Mutating a minibinder against a Bacteriovoracales GST N-terminal domain-containing protein

Target sequence: MKLIGSTTSPFVRKVILVLEELGIPYELEQVRSLTPDGAKKIGEYNAARRIPILETEDGSIFDSTIICEYLLEKQGKQLDVHTKLALRLIDELCDSCIILFQQKLWECDTKWESKFSKVQYERVQSILDSLEKKVDKGGLHQLEKDWLLCVLDWLTFRDVFNWKKGHLALENFYESLKDRERYQKSAPRI

Starting binder, 66 residues: GPEFVIGPDESEEDIRANIQEFVDSVVKNDDPIALEYLKEFMKYKLLRRITQEVLEEKGLEDLLKR

In silico complex, binder last:
Amino acid sequence: MKLIGSTTSPFVRKVILVLEELGIPYELEQVRSLTPDGAKKIGEYNAARRIPILETEDGSIFDSTIICEYLLEKQGKQLDVHTKLALRLIDELCDSCIILFQQKLWECDTKWESKFSKVQYERVQSILDSLEKKVDKGGLHQLEKDWLLCVLDWLTFRDVFNWKKGHLALENFYESLKDRERYQKSAPRI
Amino acid sequence: GPEFVIGPDESEEDIRANIQEFVDSVVKNDDPIALEYLKEFMKYKLLRRITQEVLEEKGLEDLLKR
Repeated sequence: MKLIGSTTSPFVRKVILVLEELGIPYELEQVRSLTPDGAKKIGEYNAARRIPILETEDGSIFDSTIICEYLLEKQGKQLDVHTKLALRLIDELCDSCIILFQQKLWECDTKWESKFSKVQYERVQSILDSLEKKVDKGGLHQLEKDWLLCVLDWLTFRDVFNWKKGHLALENFYESLKDRERYQKSAPRI
Repeated sequence: GPEFVIGPDESEEDIRANIQEFVDSVVKNDDPIALEYLKEFMKYKLLRRITQEVLEEKGLEDLLKR
């Protein structure tokens, strides 16, 4: 299988971690932003013009969560509804963090003072508060750990905001996992 | 005109590194496609600022006047 993506994307990293967990061989084809090759490659596979994209015998599959569900289903793996809900909240966290990051990058709202940005930030904090309690209790599915690690590591890598403030259990979770072999090969890098 | 995408997770640092590669390609290879992309980047506030910074750091302020 060929994965079209980048080495910095938390979305691409989710797919990499699933592929490695399932022992599925893959090749990462790195796509660089702003390049003609990048624009052409992404446009050929995905009308939304986003990575990751997984090339399979069943065609090109896009959206990181759909890719992960496809891979799990092909291996006969079933997730219960509560795990799926937990993974969905982590996706919502990542999406809202990306939106806030883009608001700063493109100078649309560098201080997150608009109603739009405040709603996103409140959602982020609400989800982080919920995950704080959940990691404190324990019992996360391995995919929940992996996907949460992807978001937290990306927030740290890009210095998006201080997500550790008020979240000691999440900080301990992150610090205890980030340096493990499981997470070294896919760690964000430029 | 030139088409390009920017990944949603990319930072100013990533954008700068990619613009640096376009500048290097123009300087080293006289690459007309890279020059066309640099001129296109000047149409967008963020990309213009970063492109100007890279050119100034390299003493190449007149590169886009070719």

The target is a GST N-terminal domain-containing protein from Bacteriovoracales, or possibly one domain of it. Its site includes a loop running from Arg32 to Thr35, further basic residues in Arg49, Arg50 and Arg158, and hydrophobic side chains such as Ile98, Leu105, Trp106 and Ile190. All structures and outcomes here are computed, not measured in a laboratory.

The first trial is Ser11Gly, in a binder loop. The starting design cannot be placed reliably on the target, so the serine's contacts are unknown. The mutant is a better predicted binder and becomes the running best. Gly11 only grazes target Phe101, Leu105 and Arg158, so the benefit may come from backbone freedom that lets the loop settle.

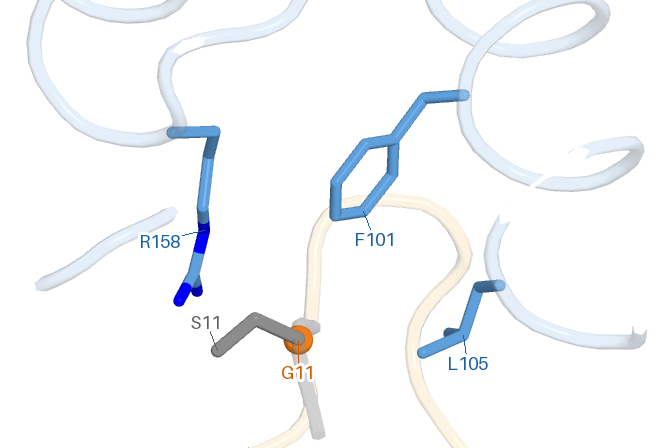
Ser11Gly, with the old residue in gray, the new one in orange, and target Phe101, Leu105 and Arg158 in blue. In every panel, a dashed line is a polar contact in that particular model; the text counts only contacts that most of the models share.

Pro8Glu replaces a loop proline that lightly touches target Ile98, Phe101 and Gln102. It is computed to be favorable and is kept. Glu8 forms a salt bridge with target Arg50, rests against Ile98 and hydrogen bonds through its backbone to Gln102. Binder Asp9 also pairs with target Arg158, so matching acids to this basic surface probably helps.

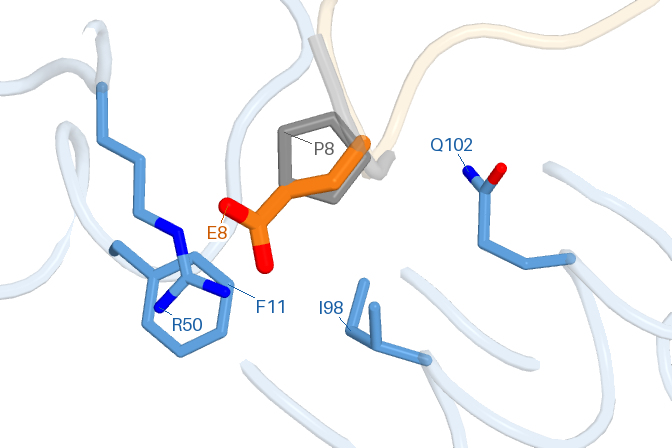
Pro8Glu with target Phe11, Arg50, Ile98 and Gln102.

Glu12Pro changes a first-helix residue that just reaches target Leu105. The result is a poorer predicted binder and is dropped. Proline sits more fully against Leu105, but binder Asn18 loses its hydrogen bonds to target Ser33, which may outweigh the contacts gained.

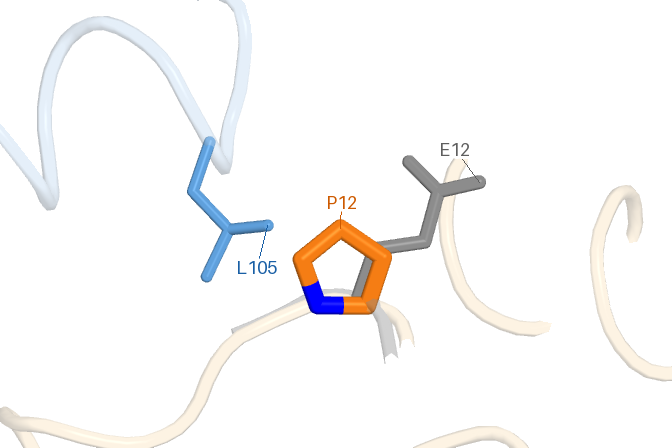
Glu12Pro beside target Leu105.

In the third helix, Leu46Phe enlarges a side chain lying against target Leu105 and Trp106. It is predicted to be harmful, so leucine stays. The ring finds no new partners, and binder Asp9 loses its salt bridge to target Arg158, suggesting that the bulk shifts the binder.

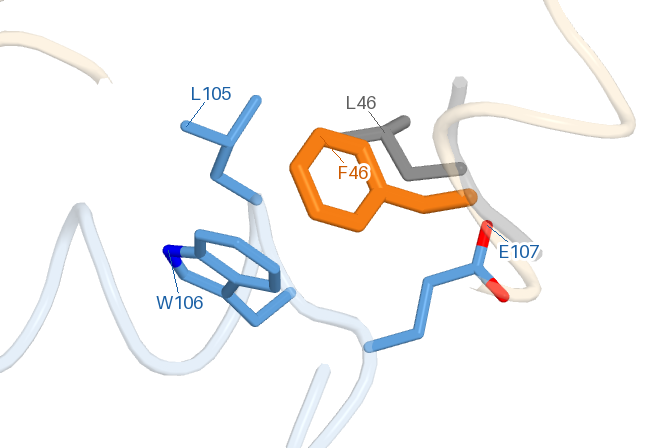
Leu46Phe with target Leu105, Trp106 and Glu107.

Glu10Lys reverses the charge of a loop residue that hydrogen bonds to target Ser33. This is expected to be a far weaker binder and is discarded. No reliable bound structure remains to inspect, though repulsion from the site's arginines is a plausible cause.

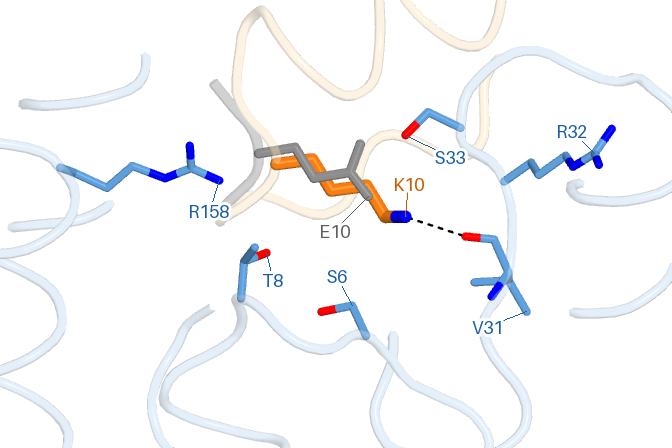
Glu10Lys with target Thr8, Arg32, Ser33 and Arg158.

Glu8His replaces the acid that pairs with target Arg50 and contacts Ile98 and Gln102. It is computed to be unfavorable, and the running best stands. Histidine keeps the backbone bond to Gln102 and lies against target Phe11, Arg50 and Ile98, but the salt bridge is gone and the ring may fit less comfortably.

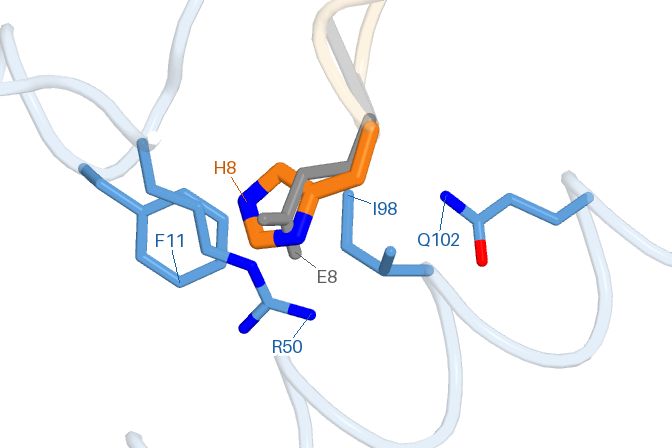
Glu8His among target Phe11, Arg50, Ile98 and Gln102.

Phe22Val shrinks a first-helix residue resting on target Leu34 and Thr35. It is predicted to be advantageous and is carried forward. Valine reaches only Thr35, while the backbone of binder Val5 trades its hydrogen bond with target Leu34 for bonds with Ser33. The smaller side chain may let the binder seat differently along this target loop, even though binder Asn18 loses its bond to the Ser33 side chain.

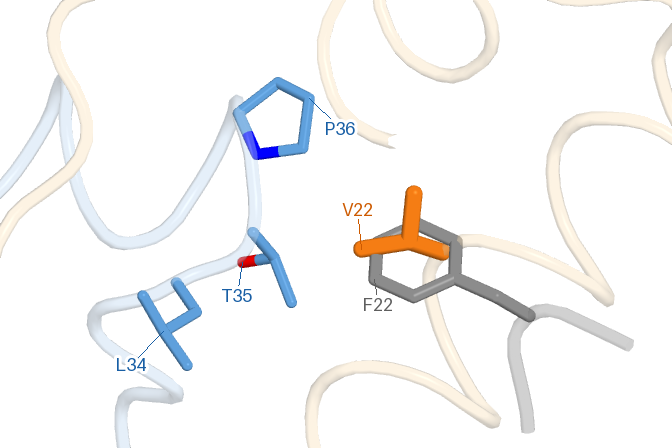
Phe22Val with target Leu34, Thr35 and Pro36.

Next is Ala17Arg/Tyr37His/Leu46Phe. On the target, first-helix Ala17 skims Arg32, second-helix Tyr37 covers Leu34, Thr35 and Pro36, and Leu46 meets Leu105 and Trp106. The combination is a poorer predicted binder and is dropped. Arg17 reaches target Ile190, His37 keeps Pro36 but exchanges its other packing for a hydrogen bond to the Leu34 backbone, and Phe46 keeps the same partners. Binder Asp9 loses target Pro10 and Trp154. Leu46Phe may contribute, given its earlier result, but the effects cannot be separated.

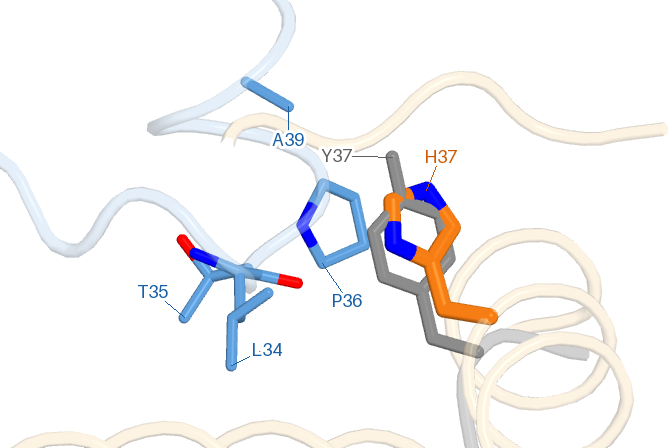
Tyr37His with target Leu34, Thr35, Pro36 and Ala39.

Glu8Gln removes the charge that pairs with target Arg50 while keeping a similar shape. It is predicted to be harmless but no improvement, so Glu8 stays. Glutamine still contacts target Phe11 and Arg50 and keeps the backbone bond to Gln102. The salt bridge therefore looks dispensable, and histidine's problem is more likely its shape.

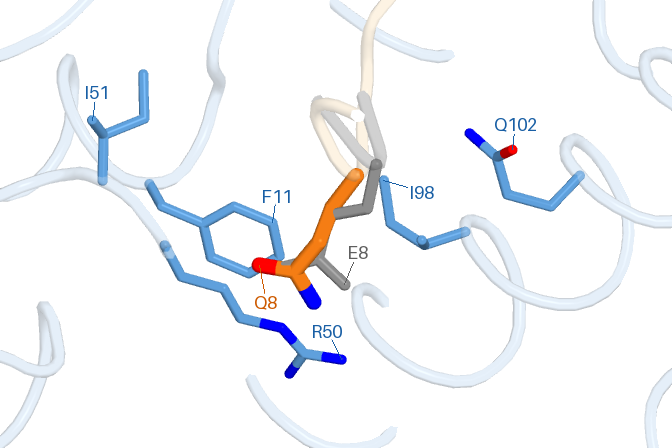
Glu8Gln with target Phe11, Arg50, Ile98 and Gln102.

Ala17Leu extends the side chain that only skims target Arg32. The mutant is expected to be a stronger binder and becomes the running best. Leu17 meets target Ile190, and this hydrophobic contact seems to outweigh the loss of hydrogen bonds from binder Asp9 and Asp14 to target Trp154 and Thr8, respectively.

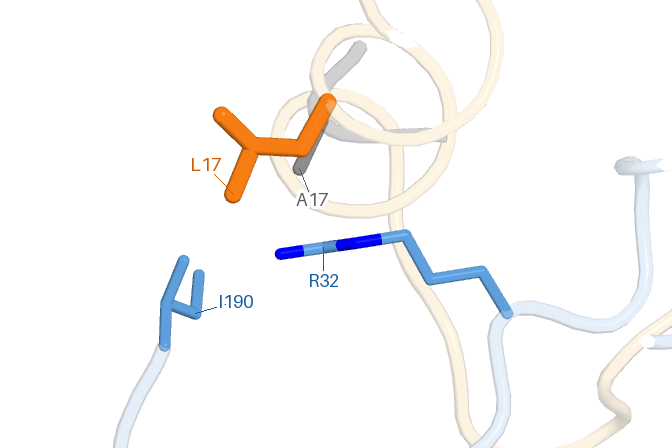
Ala17Leu with target Arg32 and Ile190.

Gly7Val/Glu8Pro/Tyr37Phe alters a glycine whose backbone bonds to target Ser33, the acid paired with target Arg50, and the ring covering target Leu34 to Pro36. The set is predicted to be helpful and is kept whole. Val7 meets target Ile51, the restored Pro8 lies against target Arg50 and Gln102, and Phe37 adds target Ala39 to its contacts. Added nonpolar packing may compensate for the lost polar bonds, including that of binder Glu10 to target Ser33, but no single mutation can take the credit.

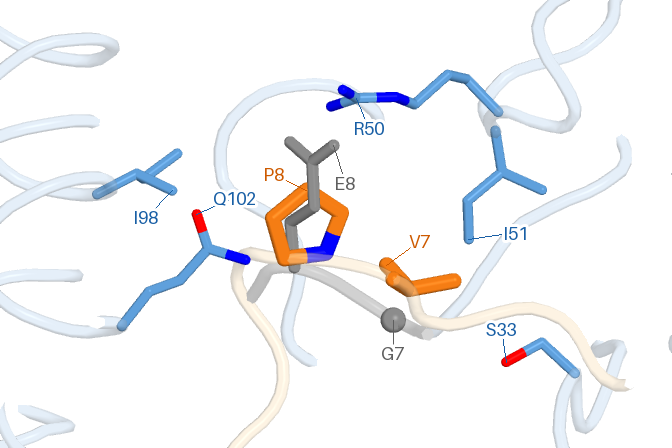
Gly7Val and Glu8Pro with target Ser33, Arg50, Ile51, Ile98 and Gln102.

Leu17Phe puts a ring where leucine meets target Ile190. It is predicted to be severely damaging, and leucine stays. Phe17 still touches Ile190, so the contacts do not explain the drop; the rigid ring may simply fit poorly.

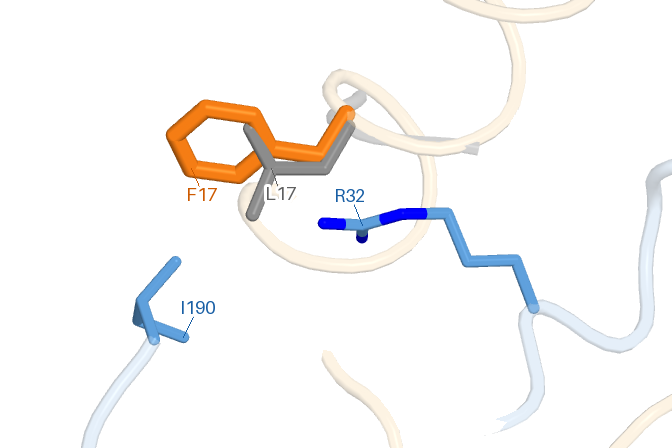
Leu17Phe with target Arg32 and Ile190.

In Phe4Tyr/Glu21Met/Ala34Gly, the original Phe4 rests on target Leu34, Glu21 forms a salt bridge with target Arg32 and touches Thr35, and binder Ala34 grazes target Pro36. The set is computed to be unfavorable and is dropped. Tyr4 and Gly34 keep their predecessors' contacts, Met21 lies against Arg32 without a charge pair, and binder Leu17 leaves target Ile190. Either loss could matter, and no mutation is isolated.

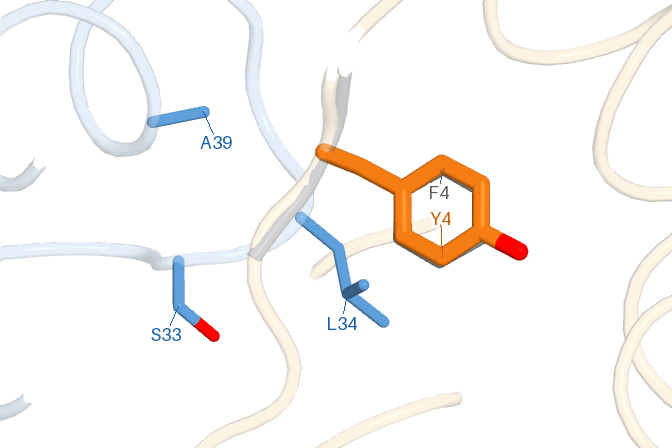
Phe4Tyr with target Ser33, Leu34 and Ala39.

Glu21Arg changes only the acid paired with target Arg32. This is expected to be a weaker binder, so glutamate is retained. Arg21 brings its positive charge close to Arg32, probably turning attraction into repulsion.

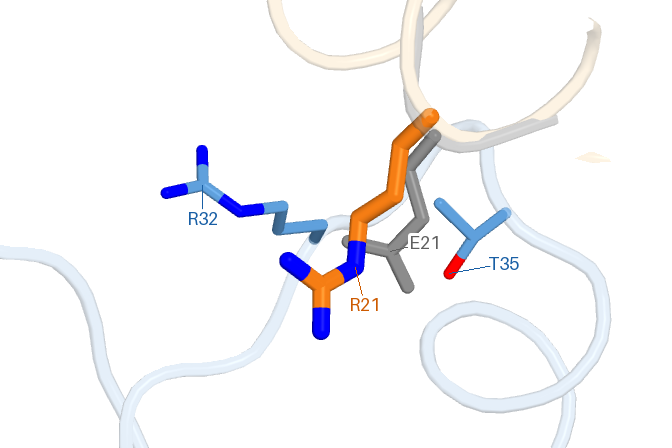
Glu21Arg with target Arg32 and Thr35.

Phe41Ile replaces a second-helix ring resting on target Leu34. It gives a far poorer predicted binder and is discarded. Ile41 makes no lasting contact with the target, and binder Val5 and Asn18 lose their hydrogen bonds to the target loop's backbone. The ring's reach likely holds that whole arrangement together.

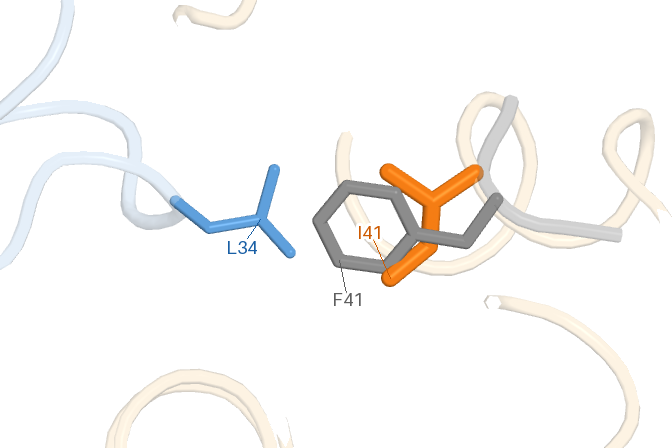
Phe41Ile beside target Leu34.

Glu12Pro is tried on the current running best, where Glu12 again just reaches target Leu105. This time it is predicted to be tolerated, with no real gain, and is not kept. Proline lies against Leu105, and binder Arg49 gains a salt bridge with target Glu107. Binder Asn18 loses no bonds here, which may explain the milder outcome.

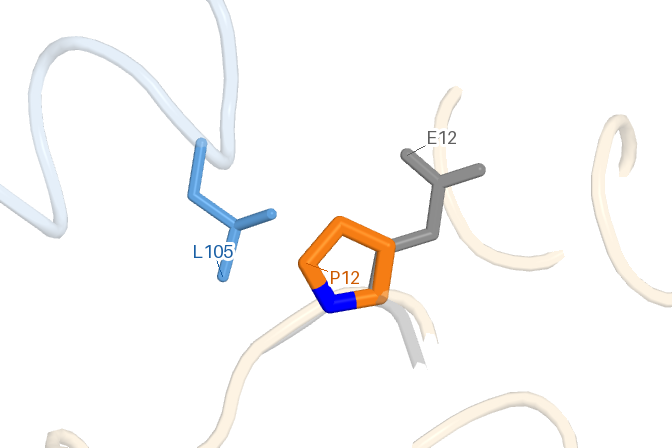
Glu12Pro with target Leu105.

The best design overall is Gly7Val/Ser11Gly/Ala17Leu/Phe22Val/Tyr37Phe. It is a far better predicted binder than the start and has a confidently modelled interface.

Final sequence: GPEFVIVPDEGEEDIRLNIQEVVDSVVKNDDPIALEFLKEFMKYKLLRRITQEVLEEKGLEDLLKR

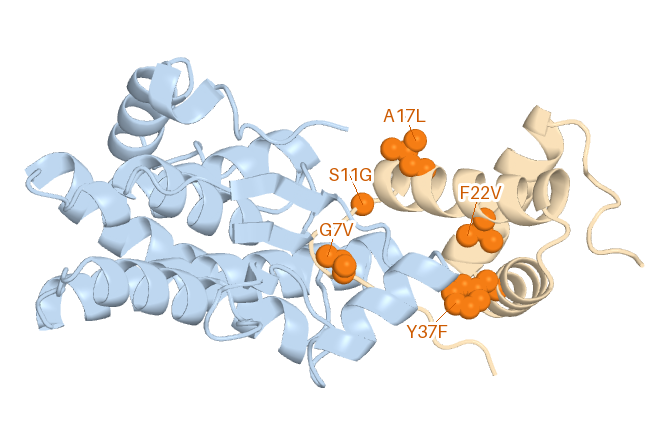
The final complex, with the target in pale blue, the binder in pale orange and side chains that differ from the start as orange spheres.

The predictions favor a binder that surrounds target Leu34 with hydrophobic side chains, here Phe4, Ile15, Phe37 and especially Phe41. Along the same target loop, they favor hydrogen bonds from binder Asn18 and the Val5 backbone, an acid at position 21 facing target Arg32, and valine over phenylalanine at 22. Leucine at 17 suits target Ile190, and leucine at 46 suits target Leu105 and Trp106. The modelled interface also uses binder Asp9 and Asp14 at target Arg158, and binder Lys45 at target Glu107, though these positions are untested.

In the binder's loop, the predictions favor glycine at 11 and glutamate over lysine at 10, while position 8 needs no charge. They argue against positive charge at 10 or 21, histidine at 8, phenylalanine at 17 or 46, and trading the ring at 41 for isoleucine.